# Fitting a minibinder to a SnoaL-like protein

The target was a SnoaL-like domain-containing protein from Betaproteobacteria, possibly represented here by just one domain. The site lay near its C-terminus, on a helical stretch rich in nonpolar residues such as Y121, L127, M131, L134 and L138, with R132 and R135 supplying positive charge. The binder was a 65-residue design with three helices.

Target sequence: MTLDQLICFYNDFAPDSVARFPEFYSADAYFKDPFNEVRGITAIQRIFTHMFGQVAEPRFVVTEKVVDQHGAMLVWEFYFRVRLWGKGKAQVMRGVSHLRFDAEGKVNYHRDYWDTGEELYMKLPGLGTLMRGLRRVLAA

Starting binder: SILMEFPALADFVIKVASGEISKDPADKKELLSIVDKMTAALDAGDAEKLKAGFDEFYALRDRLQ

Backbone model:
């Protein structure tokens, strides 16, 4: 498995890609993002299955890479619509994946870095209304 | 997920408002100020100020355990 093959896997990422994680990841791979920290392919597959259930028209695009002897940093954009809001507005989330590889060239370490406020919370309608409701409860 | 931070805040607000966690009016006033800062950050699209508001919330919650 080459890094270019892995980038192609990410760039073609879709719900049916989840079954293919064993082609690219070691059985005991570590995964962390802002909301999850798990080990093992089965747990990783659950995270992405859940994510695909929450979004429509997912499209993952790797835009830059930085590679050395220790691993890779992949800069990406994730395009999607949120299923919970009818037609949903098109959104983009930006992040970086830090990857390390085992001796067989499979990913054994994967950490996603992205800003939850800027990339998610600021893009969700209704949080201001929730906060104003909480203020009323507290001020009463 | 998003539901972990905001539900934690909502639960804490309800408990402070009811007097379950503290009966000191200063604690309620402090939490109200934090909520107002976070609301302003959301309205302004200011992710750094929202994050700072969460830090203040967690510090207050830890103090009042």
């Amino acid at each position: 498995m080459t890094l270019d093959q892995l980038i192609c896997f990410y760039n073609d990422f879709a719900p049916d890609s989840v079954a293919r994680f064993p082609e690219f990841y070691s059985a005991d791979a570590y995964f962390k993002d802002p909301f999850n920290e798990v080990r093992g392919i089965t747990a990783i597959q659950r995270i992405f299955t859940h994510m695909f259930g929450q979004v429509a028209e997912p499209r993952f695009v790797v835009t830059e890479k930085v590679v050395d002897q220790h691993g890779a940093m992949l800069v990406w954009e994730f395009y999607f619509r949120v299923r919970l809001w009818g037609k949903g507005k098109a959104q983009v989330m930006r992040g970086v994946s830090h990857l390390r590889f085992d001796a067989e060239g499979k990913v054994n370490y994967h950490r996603d870095y992205w800003d939850t406020g800027e990339e998610l919370y600021m893009k969700l309608p209704g949080l201001g209304t929730l906060m104003r409701g909480l203020r009323r409860v507290l001020a009463a | 997920s998003i539901l972990m931070e905001f539900p934690a805040l909502a639960d804490f607000v309800i408990k402070v408002a009811s007097g379950e966690i503290s009966k000191d009016p200063a604690d309620k006033k402090e939490l109200l100020s934090i909520v107002d800062k976070m609301t302003a950050a959301l309205d302004a699209g200011d992710a750094e100020k929202l994050k700072a508001g969460f830090d203040e919330f967690y510090a207050l919650r830890d103090r009042l355990q």

Every structure and binding effect described here was a computer prediction, not a measurement. A script chose the mutations, and each mutant was compared with the template, the best design up to that point.

## Along the target's nonpolar helices

I2L changed a residue in the binder's N-terminal loop that rested against the target's L120 and Y121. Predicted affinity stayed about level. The mutant could not be placed confidently on the target, so leucine's contacts were unknown, and the template was kept.

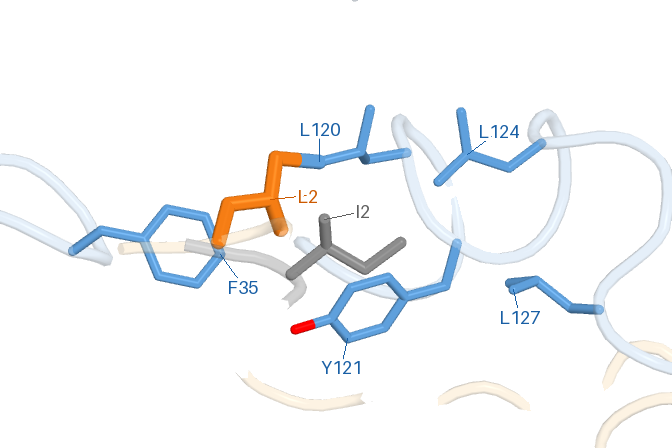
I2L near the target's L120 and Y121, with the old side chain in gray, the new one in orange and target residues in blue. In every panel, a dashed line is a polar contact in that particular model; the description keeps to bonds found in a majority of the models.

L42F put an aromatic ring in binder helix 2, where leucine had touched the target's L127. The modelled interaction got weaker. No reliable pose emerged, though a rigid ring may have been harder to accommodate than leucine.

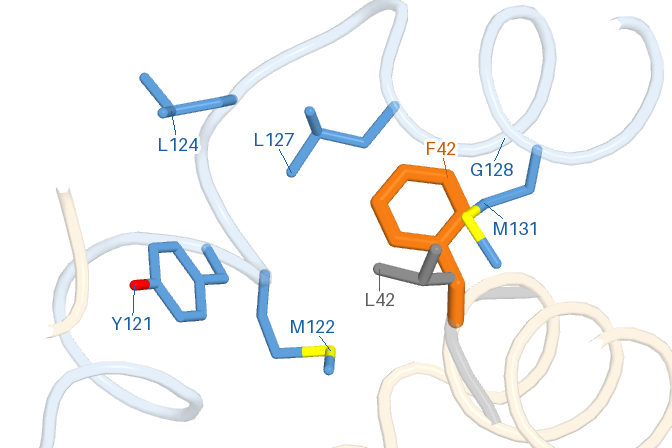
L42F overlaid on the template's pose, beside the target's M122, L127 and M131.

In helix 1, A17L enlarged an alanine lying against the target's V137 and L138. It was predicted to impair binding. The mutant's position was uncertain, but there may have been little room beyond a methyl group.

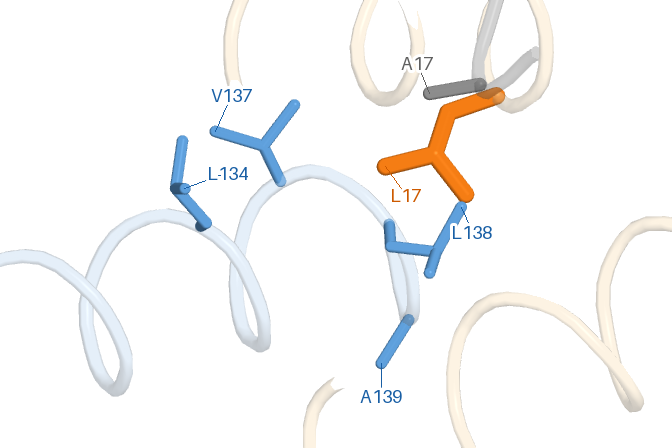
A17L overlaid on the template's pose, near the target's V137 and L138.

## Around the target's arginines and L138

D36S and D43E altered two helix 2 aspartates, which formed salt bridges with the target's R135 and R132, respectively. Computed binding went down. One mutation removed a charge and the other lengthened its reach, but the pair gave no trustworthy pose, and neither could be singled out.

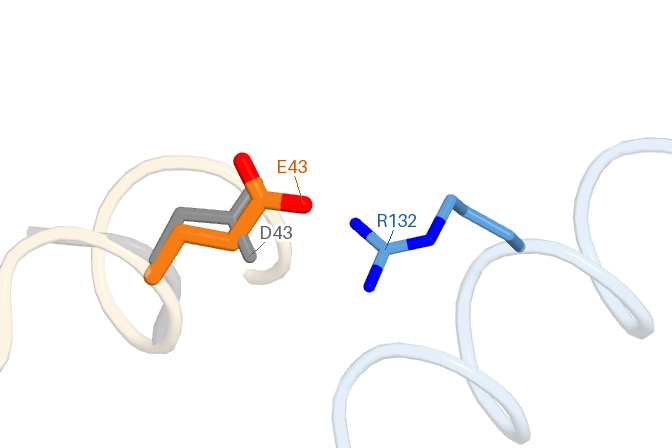
D43E overlaid on the template's pose, with the target's R132.

Also in helix 2, L31A and L32K replaced two leucines that met the target's L138, with L32 touching R135 as well. This mutant came out behind in the prediction, without a dependable pose. Less nonpolar cover for L138, or a positive charge beside R135, could have been responsible.

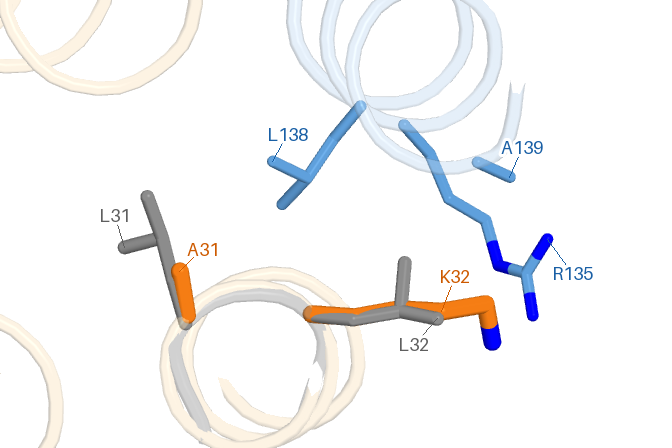
L31A and L32K overlaid on the template's pose, by the target's R135, L138 and A139.

V13A trimmed a helix 1 valine that contacted the target's L134 and L138. Predicted affinity increased sharply, and the mutant became the template. Alanine kept only L134, while the binder's L3 gained the target's L84 and its L32 gained A139. The binder's F6 left Y121 and M131 and picked up L124, and E5 lost its hydrogen bond to Y121. Such scattered changes suggested that a smaller side chain, also better suited to a helix, let the binder settle differently.

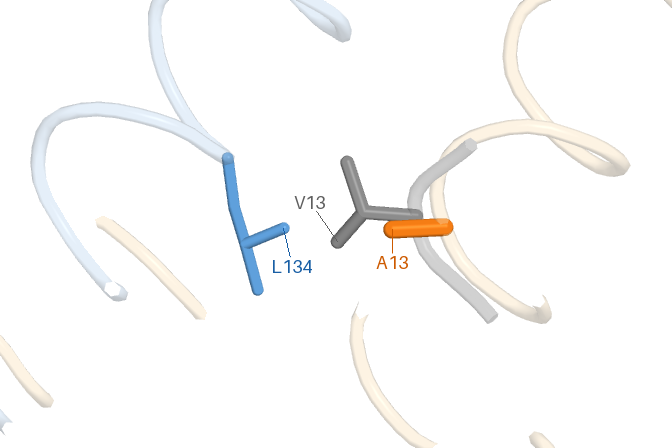
V13A beside the target's L134, with the old binder overlaid on the new pose.

## The N-terminal loop and the patch around Y121

Y58A removed a helix 3 ring that only grazed the target's Y121. Computed binding was essentially unchanged, so the template stayed. Alanine made no lasting target contact, and the binder's F6 gained W85 while its L3 lost L84. The tyrosine had apparently contributed little.

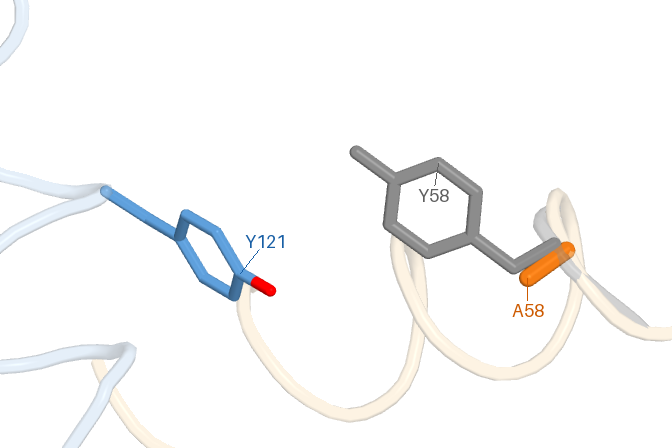
Y58A near the target's Y121.

L3M and G45L changed two loop residues: L3 sat against the target's V82 and L84, and G45 just brushed M122. Together they were predicted to impair binding. L45 now rested on M122, but M3 merely skimmed L124. Lost packing at position 3 or lost glycine flexibility between helices 2 and 3 might have explained it.

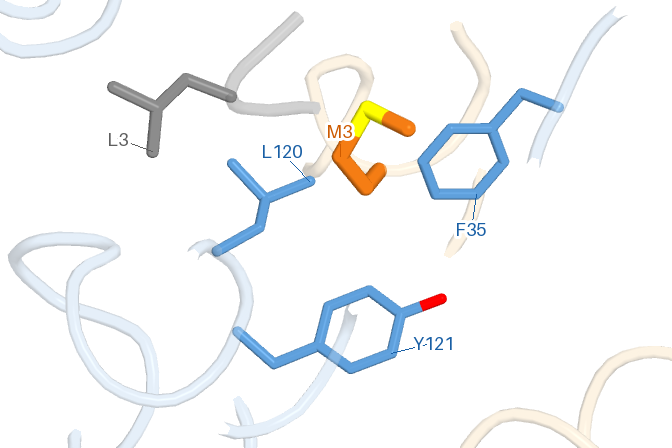
L3M with the target's F35, L120 and Y121, the old binder overlaid on the new pose.

L42F returned alongside L50Y in helix 3. In this template both leucines touched the target's M122 and L127, and L50 also reached Y121. The modelled interaction got much weaker, and the pose was unreliable. Two rings may have crowded one patch, consistent with L42F alone, although the tyrosine's share was unknown.

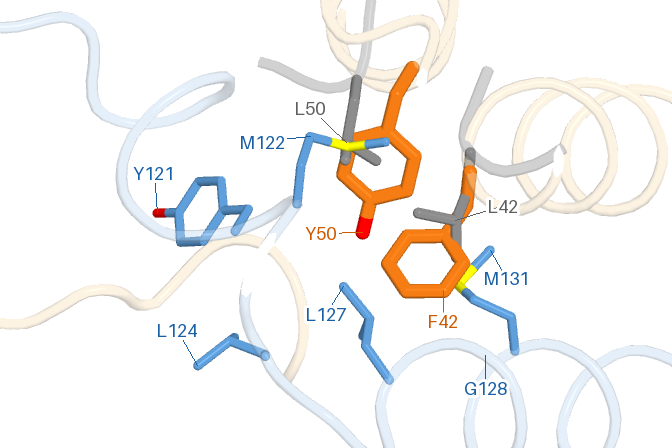
L42F and L50Y near the target's Y121, M122 and L127.

L3N and D36H replaced the leucine on the target's V82 and L84 and the aspartate paired with R135. The prediction showed roughly a tie, leaving the template in place. N3 retained L84, while H36 hardly reached R135. Elsewhere, the binder's M4 met the target's H50, its K28 hydrogen-bonded to the A140 backbone, and its L50 lost L127. The salt bridge seemed dispensable here, perhaps offset by the new contacts.

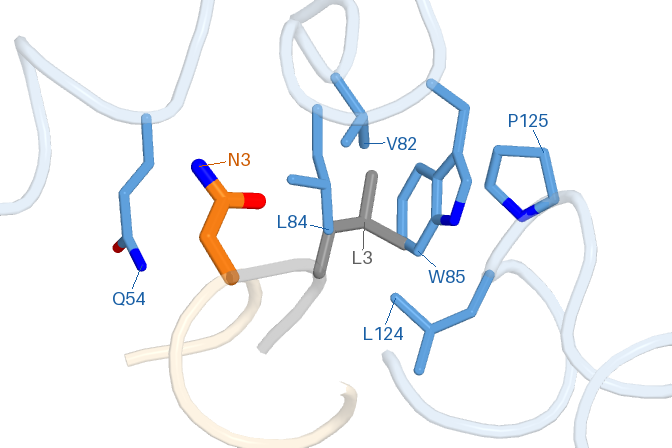
L3N near the target's Q54, V82 and L84.

D36W and K51M swapped that same aspartate and a helix 3 lysine lying on the target's Y121. Predicted affinity decreased steeply. W36 leaned on R135 without a salt bridge, and M51 touched G117 and Y121. Since the bridge had just been lost at no net cost, tryptophan's bulk or the missing lysine charge seemed likelier causes, though they could not be separated.

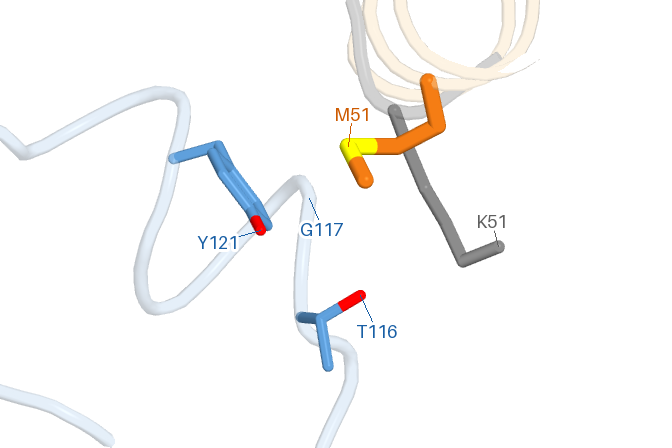
K51M beside the target's T116, G117 and Y121.

E5P and A47S changed a helix 1 glutamate that no longer held any steady target contact and a helix 3 alanine against the target's G117, E118 and M122. The pair came out ahead in the prediction and was carried forward. P5 rested on L124, and S47 kept all three of alanine's partners. The binder's I2 moved from L120 and L124 to the target's F35, while M4 gained V82 and L84. Proline often suits the start of a helix and may have organized the adjoining loop, but neither mutation was tested alone.

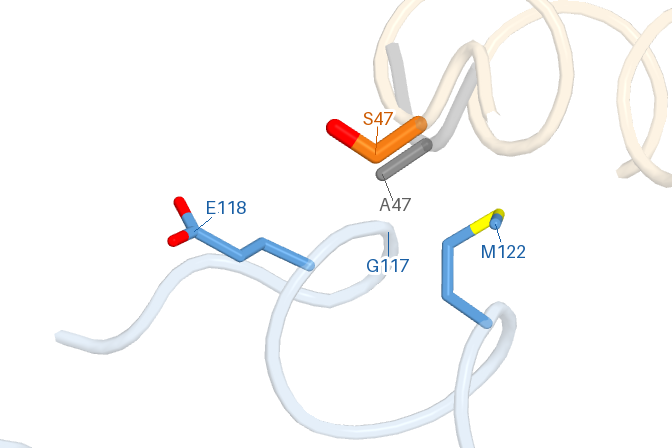
A47S against the target's G117, E118 and M122.

## Helix 3 and the target's G117

S47R and L50M replaced that serine and the leucine contacting the target's Y121, M122 and L127. Computed binding went down markedly. M50 kept the same partners, whereas R47 lost G117 and formed no salt bridge with E118. The binder's F54 also lost L127. Arginine may have been too large, or methionine too flexible.

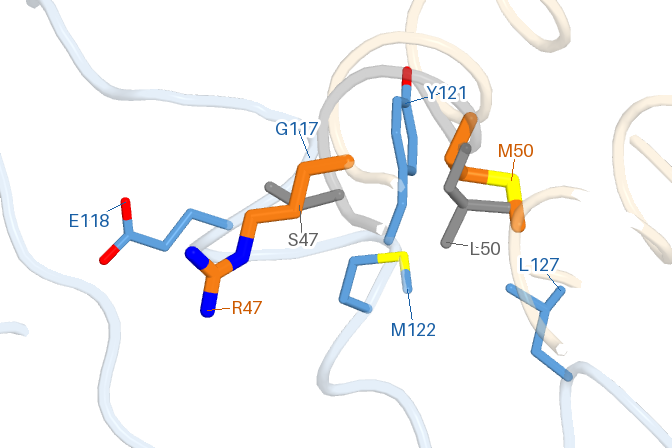
S47R and L50M with the target's G117, E118, Y121, M122 and L127.

K51Y, on its own, exchanged the lysine on the target's Y121 for an aromatic residue. It fell far behind in the prediction. Y51 hydrogen-bonded to D115 and the G117 backbone but left Y121, and the binder's M4 lost V82 and L84. The new bonds apparently failed to compensate. Like methionine earlier, tyrosine also lacked a positive charge, which may have mattered near the acidic D115 and E118.

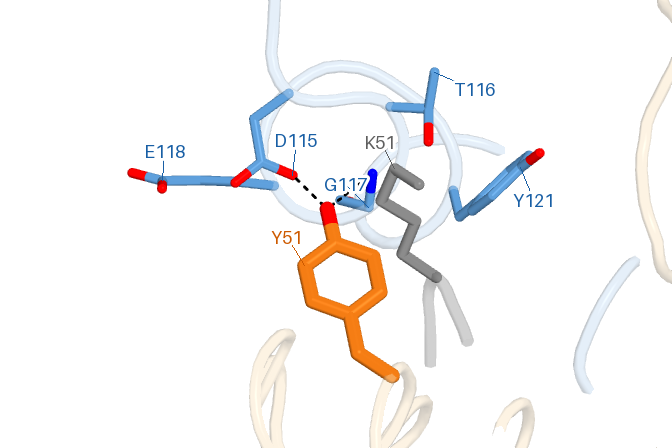
K51Y near the target's D115, G117 and Y121.

S47Q was then combined with K51Y, altering the residues on the target's G117, E118 and M122 and on its Y121. Predicted affinity again dropped steeply, this time with no clear pose. K51Y alone could have accounted for that, so glutamine's effect remained unknown.

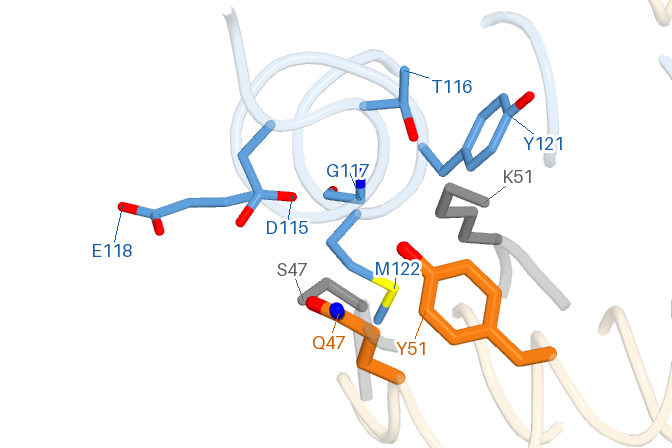
S47Q and K51Y among the target's D115, G117, E118, Y121 and M122.

## The loop beside the target's L84

M4Y replaced a methionine in the binder's N-terminal loop that touched the target's V82 and L84. The modelled interaction got stronger, and the mutant was adopted. Y4 contacted only L84, while the binder's D36 added packing against R135. A flat ring may have suited L84 better, but the contacts offered no clear explanation.

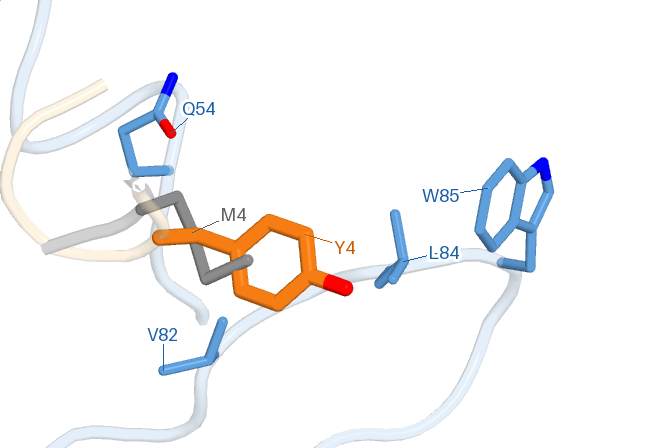
M4Y near the target's V82, L84 and W85.

## What this target wants

The best design carried M4Y, E5P, V13A and A47S. It had a confidently modelled interface and was predicted to bind far better than the starting binder.

Final binder: SILYPFPALADFAIKVASGEISKDPADKKELLSIVDKMTAALDAGDSEKLKAGFDEFYALRDRLQ

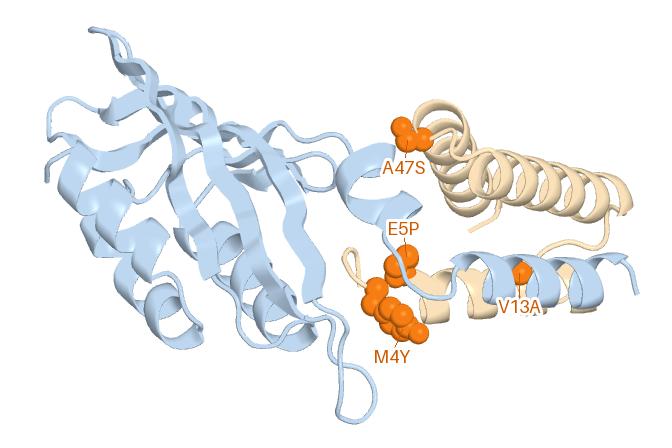
The whole final complex, with the target in pale blue, the binder in pale orange and side chains that differ from the start as orange spheres.

The predictions favored a broad nonpolar face. The binder's F6, L42, L50 and F54 surrounded the target's L127, V35 and M38 covered M131, and L31 and L32 met L138. Small residues suited the surface along L134, V137 and L138: alanine at binder position 13 gave the largest predicted gain, and alanine beat leucine at 17.

Near the N-terminus, the predictions favored tyrosine at 4 against the target's L84, and proline at 5 against L124 when paired with serine at 47. They also supported keeping lysine at 51 on Y121. D36 paired with the target's R135, though that bridge was not always needed, and positions 2 and 58 tolerated the changes tried.

The models argued against extra bulk at binder positions 17 and 42 and against tyrosine at 51. Long side chains at 47, replacements of L50, tryptophan at 36 and the loss of L31 and L32 also looked unfavorable, although each was seen only in a double mutant.